Client: The target is the ribonucleoside-diphosphate reductase alpha chain from Bradyrhizobium: MTRQRLPNKRLSIAFSFECEGFRYRATASRFADGRLAEIFLDTDKLDTPLQQNAETAAVLVSLLLQHGVDVGTIRHSIRGPIAIAIDLAEAP

The starting antibody Fv is: VH: QVQLQQSGAELVKPGASVKLSCKASGYTFTKSSINWVRQRPEQGLEWIGWIYPKSGKTQYNEKFKGKATLTTDTSSSTAYMQLSRLTSEDSAVYFCARSYLTLDLDYWGQGTLVTVSA VL: DIVMTQSPATLSVTPGDRVSLSCRASQSVNLNLHWYQQKSHESPRLLIKYAYRLESGIPSRFSGSGSGSDFTLSINSVEPEDVGVYYCQNTDGYPYTFGAGTKLELK

In silico complex, binder last:
Amino acid sequence: MTRQRLPNKRLSIAFSFECEGFRYRATASRFADGRLAEIFLDTDKLDTPLQQNAETAAVLVSLLLQHGVDVGTIRHSIRGPIAIAIDLAEAP
Amino acid sequence: QVQLQQSGAELVKPGASVKLSCKASGYTFTKSSINWVRQRPEQGLEWIGWIYPKSGKTQYNEKFKGKATLTTDTSSSTAYMQLSRLTSEDSAVYFCARSYLTLDLDYWGQGTLVTVSA
Amino acid sequence: DIVMTQSPATLSVTPGDRVSLSCRASQSVNLNLHWYQQKSHESPRLLIKYAYRLESGIPSRFSGSGSGSDFTLSINSVEPEDVGVYYCQNTDGYPYTFGAGTKLELK
């Protein structure tokens, strides 16, 4: 199984949301075919467990997406702010 | 049906304080933020801050720190805003509004008129 | 603070007109831009969230476009009940800020 990587120059969207009273910022990028390829997730407070968990969740989801795992399969297996970010990135 | 019912109009003297209420119904009060917005005549809308009822966490517009204090009573599903040391510049309509998961304000109260007059 | 500049200040229209209202941010707000309508003596009403996403229950004649710092609200065929003031709102950073509004009125 080969990782599909993003180009150096890519178009991404960024949006913010709230989960359990904490503000998150997500950045989502797509492959040329329109599939979700990468997601970043950050909080307002750097150097906290909340930020570390958000970063780790986003890295793991991005690796799965880039290894061809279907976003729906990922979404059904996870909860929390990363799941909200995926839902918002995939909303029409 | 999501509703935010605000308390009635207030007529107060300069230097006084007032406590406005916003009673929520039709949704889980503790899992959404309540935002407060000021509308002065000819000035448009100004965001004051929000409170997340489950934790009591707040975020204020720096302009309103020391002026506004946001609290909630989860047992009555009511949010409050206290305005301190009122001046004529504080005369306005004050709205409460809900944000849920997304940061847009999807439901608004009817507004409370505060008039500060000597 | 992020300044939201709306133009024009007032727009006089005839029912059936296609109109566009501008909202410009002093720096990028990404997609964290929302549109509200306020009719006379009423509370604001959410129309569009995240620049282009039409809120449930809002007529399809309303649409939003743009990203970053330059945004447009469009009404493809104005109805008499669309009279009111339209505000854009930044939620990209604190404080959240509104534009000064565009008043839509009938000729």

Consultant: Every structure and binding outcome we discuss is a computed prediction, not a measurement.

Client: Numbering each chain sequentially, does VL T91E give the target a stronger partner than the starting design?

Consultant: No, a far weaker one is predicted. VL T91 hydrogen-bonds to target R23 through its backbone, and with glutamate there the antibody cannot be placed reliably. A longer, charged side chain may not fit, though there are no new contacts to confirm that. The starting design remains our baseline.

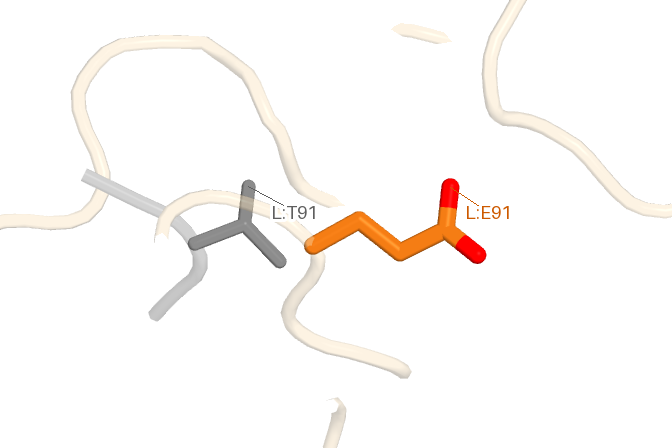
VL T91E, with the old side chain gray and the new one orange; target residues, otherwise blue, are too distant to appear. Here and below, any dashes link polar atoms that lie close in one sampled model; the discussion ignores those that don't recur across predictions.

Client: How should VL D92E rank against the baseline?

Consultant: Below it in predicted binding. VL D92 forms a salt bridge with target R25, and its backbone hydrogen-bonds to R23 and R25. Glutamate has the same charge but is one carbon longer, and keeps only the R23 bond. Losing R25 may be the cost in this particular setting.

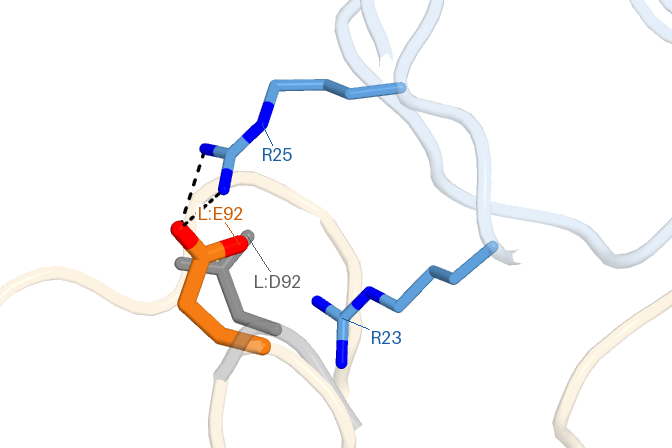
VL D92E beside target R23 and R25.

Client: What is the effect of VH Y52R/K54R with VL D92Q/Y94T?

Consultant: Very unfavourable: predicted binding suffers badly. In the baseline, VH Y52 rests against target E20 and G21, VH K54 pairs with E20, VL D92 pairs with R25, and VL Y94 lies against R23. The variant removes aromatic rings and an acid together and has no dependable binding arrangement, so no single mutation can be blamed.

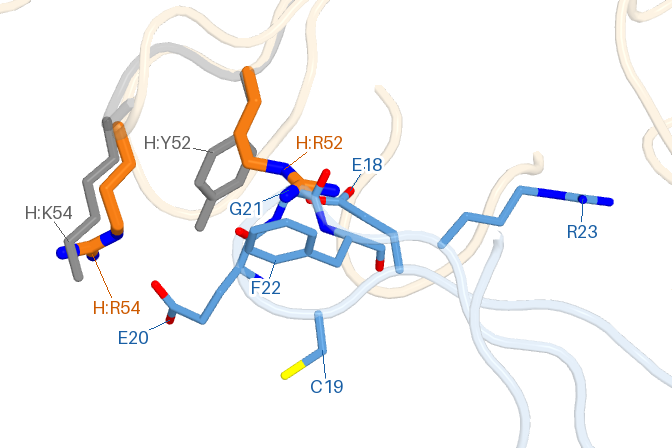
VH Y52R/K54R overlaid on the baseline pose, with target E18 through R23.

Client: Which direction does binding move with VL N32D?

Consultant: Upward, in the prediction. VL N32 sits against target F15 and S16 and hydrogen-bonds to the S16 backbone. Aspartate, nearly the same shape, keeps all that while adding another hydrogen bond to S16 and a salt bridge with R25. It probably helps by offering a better hydrogen-bond acceptor near a positive charge without disturbing the fit. This becomes the baseline.

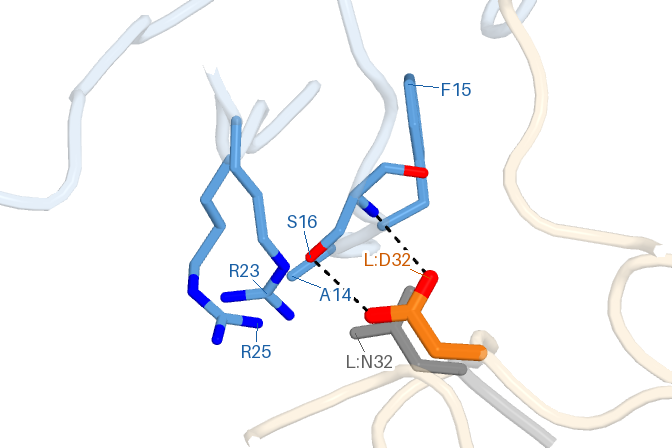
VL N32D among target A14, F15, S16, R23 and R25.

Client: Is binding stronger or weaker with VH L101R?

Consultant: Stronger, as modelled. This CDR-H3 position keeps its backbone-to-backbone hydrogen bond with target E18. Arginine also reaches target I84 and forms a salt bridge with D87, although it approaches the like-charged R75. Nearby, VH Y52 gains contact with E18. The long side chain's reach may matter as much as its charge. The mutation is carried forward.

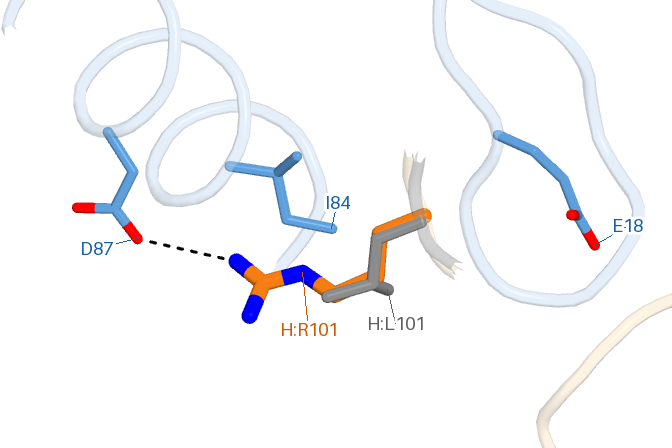
VH L101R with target E18, I84 and D87.

Client: Could you check whether VH Y52F makes a stronger partner?

Consultant: It makes an equivalent one, by prediction. Removing the hydroxyl from this CDR-H2 ring loses the contact with target E18, but the ring still covers E20 and G21. That suggests the ring does the useful work. The baseline keeps tyrosine.

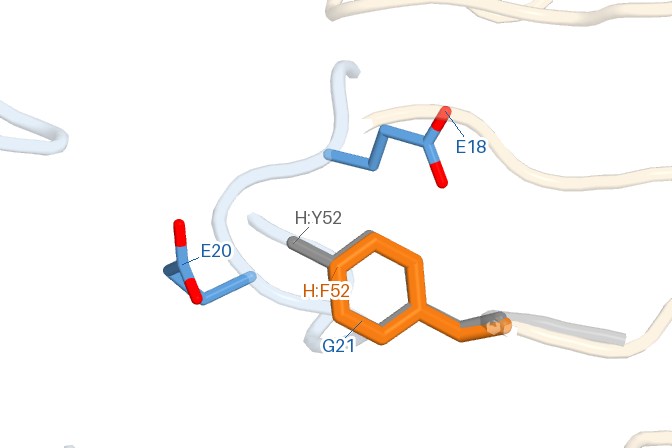
VH Y52F near target E18, E20 and G21.

Client: Where does VH S33I/Y52F/S99T with VL D92E rank?

Consultant: Above the baseline in predicted binding, so all four mutations are adopted. VH S33 only grazes target E18, whereas isoleucine packs against it. VH T99 comes into slight contact with E18, and VH F52 covers E20 and G21 but leaves E18. This time VL E92 retains the backbone bonds to R23 and R25 and the R25 salt bridge, while VL D32 loses its own bridge to R25.

Closer packing around E18 is a plausible explanation, since VH Y52F alone is neutral and VL D92E alone hurts the starting design. Nothing isolates the isoleucine, however, so the credit belongs to the combination.

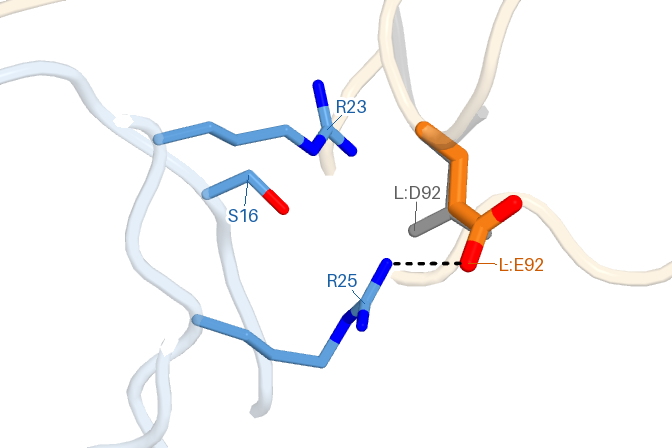
VL D92E with target S16, R23 and R25.

Client: How would you characterise VH I33Y/K54R/L103Y with VL G93Q?

Consultant: Strongly unfavourable for predicted binding. In the baseline, VH I33 meets target E18, VH K54 pairs with E20, VH L103 lies along S16, F17 and E18, and VL G93 skims R23. Every replacement is larger, and the variant yields no trustworthy complex. Crowding against the target strand is a reasonable guess, but its source is unresolved.

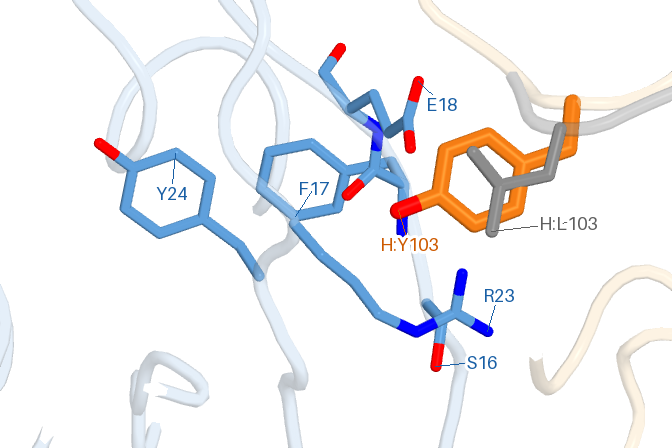
VH L103Y with target S16, F17, E18, R23 and Y24.

Client: Which way does binding go with VH Y100R and VL N30D/Y50D/Y52F?

Consultant: Sharply downward, as computed. VL Y50 lies against target F15 and hydrogen-bonds to the S16 backbone, and aspartate does neither. VH R100 loses the tyrosine's light touch on E18, and VH R101 loses a hydrogen bond to that residue. VL F52 remains marginal, near target P92.

A new salt bridge from VL D30 to target R25 and a hydrogen bond from VL R53 to the A91 backbone do not compensate. I suspect the loss of VL Y50, though it is not tested alone.

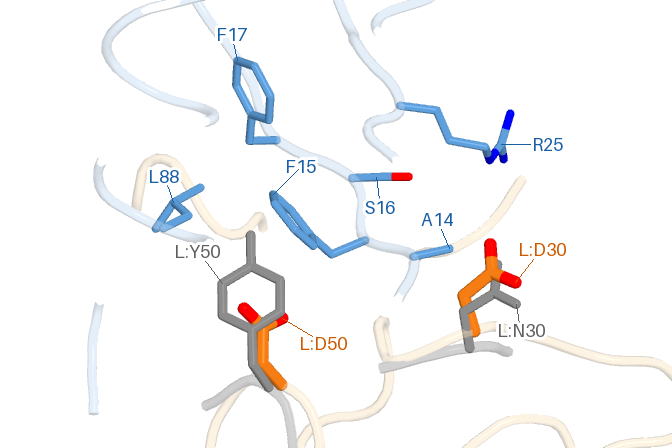
VL N30D/Y50D with target A14 through F17, R25 and L88.

Client: Pick a word for VL Y94F: stronger or weaker?

Consultant: Weaker, and by a large predicted margin. VL Y94 in CDR-L3 presses against target R23, whereas phenylalanine only brushes R23 and E18. Looser packing on that arginine may be responsible, although the contacts do not fully explain so large a drop.

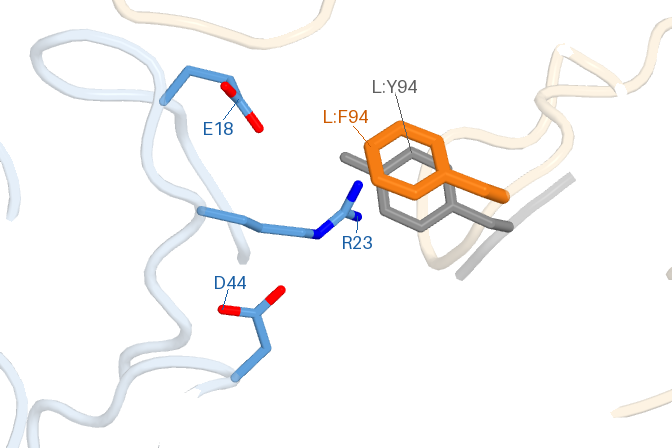
VL Y94F near target E18, R23 and D44.

Client: Does VH K54A/L103Y with VL N30L/E92L give the target a stronger partner?

Consultant: No, a much weaker one is expected. VH A54 cannot make the salt bridge to target E20. VL L92 loses both the bridge and the backbone bond to R25, and VL Y94 comes away from R23. VH Y103 adds contact with R23, and VL L30 with R25, but these apparently do not make up for the losses. The individual costs cannot be separated.

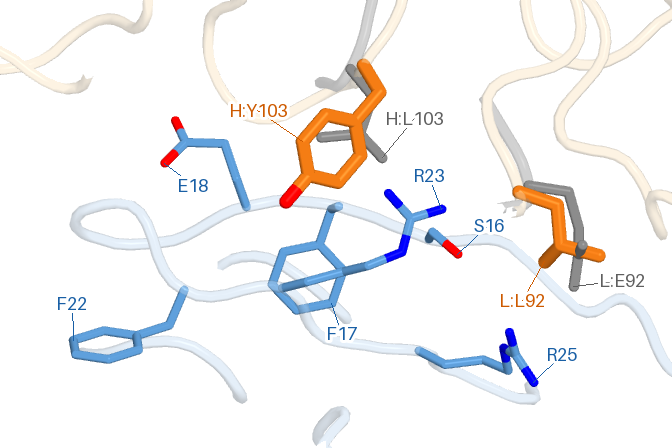
VH L103Y and VL E92L with target S16 through E18, F22, R23 and R25.

Client: How does VH R101E with VL D32N/Y52R/R53I rank?

Consultant: Level with the baseline in predicted binding, so it is not adopted. Despite the charge reversal, VH E101 keeps the backbone bonds to target E18 and the contact with I84, which suggests positive charge is not essential there.

VL N32 gives up a hydrogen bond to target S16, VL R52 loses a faint contact with P92, and VL I53 trades a bond to the L88 backbone for packing on A91. VL Y50 gains contact with L88 while VL Y94 leaves R23. Gains and losses may be cancelling.

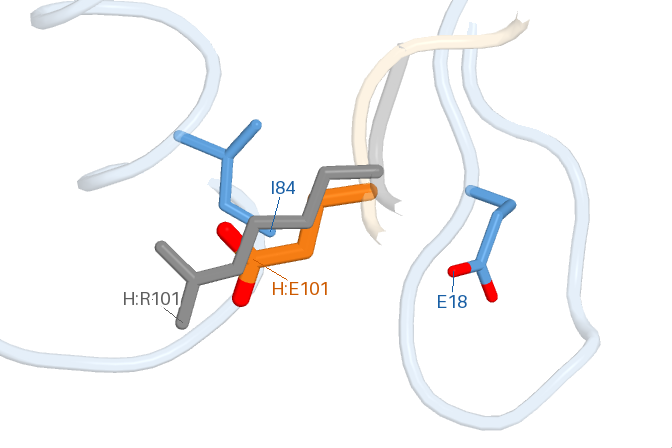
VH R101E beside target E18 and I84.

Client: What effect does VL Y94M have?

Consultant: A neutral one: predicted binding is essentially unaltered, and tyrosine stays. Methionine lies against target R23 as tyrosine does. Set beside the phenylalanine result, this suggests that keeping the contact matters more than having a ring or a hydroxyl. A flexible side chain may simply adapt to the arginine.

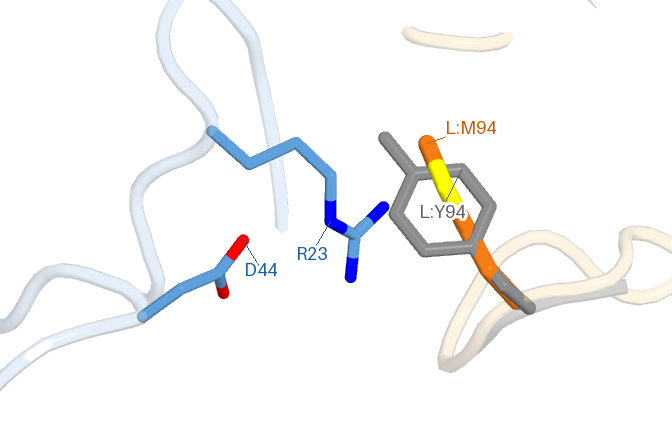
VL Y94M with target R23 and D44.

Client: Where does binding move with VH F52Y/Y100R/R101G and VL L31G?

Consultant: Downward, according to the prediction. Both glycines keep their backbone hydrogen bonds, VH G101 to target E18 and VL G31 to A14, but the side-chain packing on I84 and I13, respectively, disappears. Contacts at VH 52 and VH 100 hardly change. The likely lesson is that backbone pairing benefits from side-chain support, though glycine may also loosen the loops.

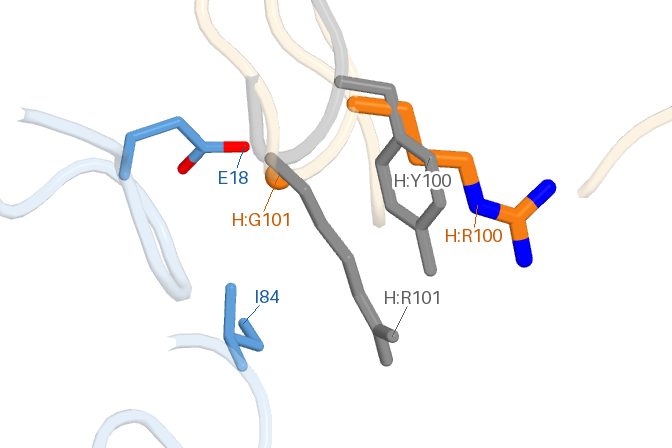
VH Y100R/R101G with target E18 and I84.

Client: Stronger or weaker for VH Y100N/L103F with VL E92D/G93S?

Consultant: Weaker, as modelled. VH F103 keeps the leucine's contacts and adds target R23, VH N100 no longer touches E18, and the VL replacements keep their previous contacts. Elsewhere, VL D32 regains the R25 salt bridge and VL R53 meets A91, but backbone hydrogen bonds from VH R101 to E18 and from VL T91 to R23 are lost. The bulkier ring might shift the fit, although any of these mutations could contribute.

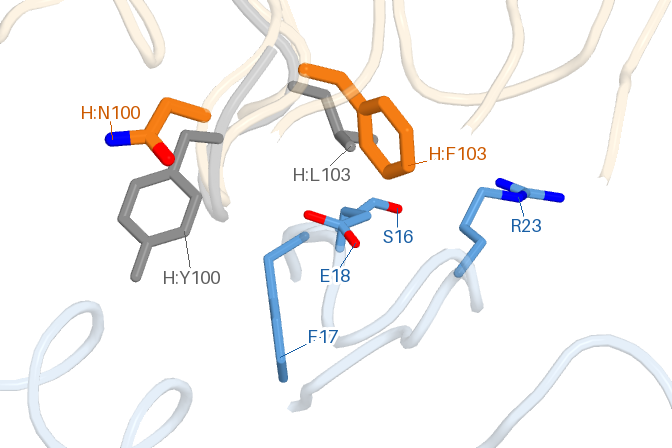
VH Y100N/L103F with target S16, F17, E18 and R23.

Client: Would VL E92M make a stronger partner than the baseline?

Consultant: No, an equivalent one is predicted, and glutamate stays. Methionine keeps the backbone bond to target R23 but loses the backbone bond and salt bridge to R25, while VH L103 gains contact with R23. The bridge therefore looks dispensable in this baseline, and its loss alone may not explain the earlier drop with VL D92E.

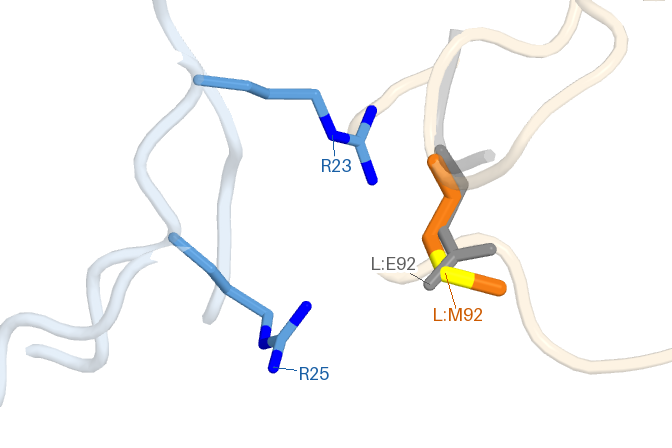
VL E92M beside target R23 and R25.

Client: How should VH W50S be ranked?

Consultant: Level with the baseline in computed binding, so it is not carried forward. VH W50 only just reaches target G21. Serine makes no lasting contact, and VH I33 picks up G21. The tryptophan apparently contributes little directly, despite its size.

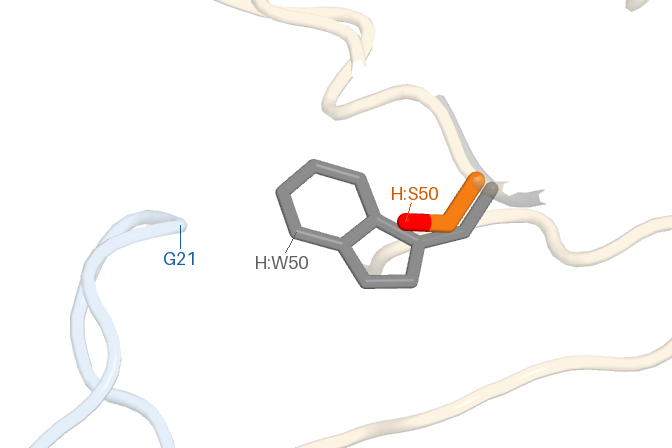
VH W50S near target G21.

Client: Which design is best overall?

Consultant: The one carrying VH S33I/Y52F/S99T/L101R and VL N32D/D92E. It is predicted to bind far better than the start, with a confidently modelled interface.

Its sequence is: VH: QVQLQQSGAELVKPGASVKLSCKASGYTFTKSIINWVRQRPEQGLEWIGWIFPKSGKTQYNEKFKGKATLTTDTSSSTAYMQLSRLTSEDSAVYFCARTYRTLDLDYWGQGTLVTVSA VL: DIVMTQSPATLSVTPGDRVSLSCRASQSVNLDLHWYQQKSHESPRLLIKYAYRLESGIPSRFSGSGSGSDFTLSINSVEPEDVGVYYCQNTEGYPYTFGAGTKLELK

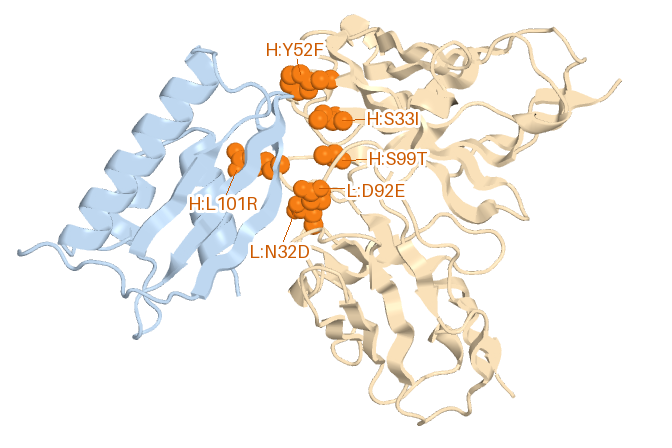
The whole final complex, with the target pale blue, the binder pale orange and the mutated side chains as orange spheres.

Client: What does this target want from a binder?

Consultant: The predictions favour hydrogen bonds along its strands, supported by close packing. VL L31 and VH R101 pair their backbones with target A14 and E18, and seem to need side chains long enough to reach I13 and I84. Around target F15 and S16, the favoured residues are aspartate at VL 32 and tyrosine at VL 50. Around E18, they are moderately sized hydrophobic ones, VH I33 and VH L103.

At the target's E20 and G21 loop, the best design has an aromatic ring at VH 52 and lysines at VH 54 and 57. Target R23 is held by the backbones of VL 91 and 92 and by tyrosine or methionine at VL 94, while VH T102 and VL R53 engage target L88. Charge appears negotiable at VH 101 and VL 92.

The predictions argue against glutamate at VL 91 and phenylalanine at VL 94. Less certainly, because the evidence comes from combinations, they also discourage aromatic rings at VH 103, glycine at VH 101 or VL 31, and replacing VH K54 or VL Y50.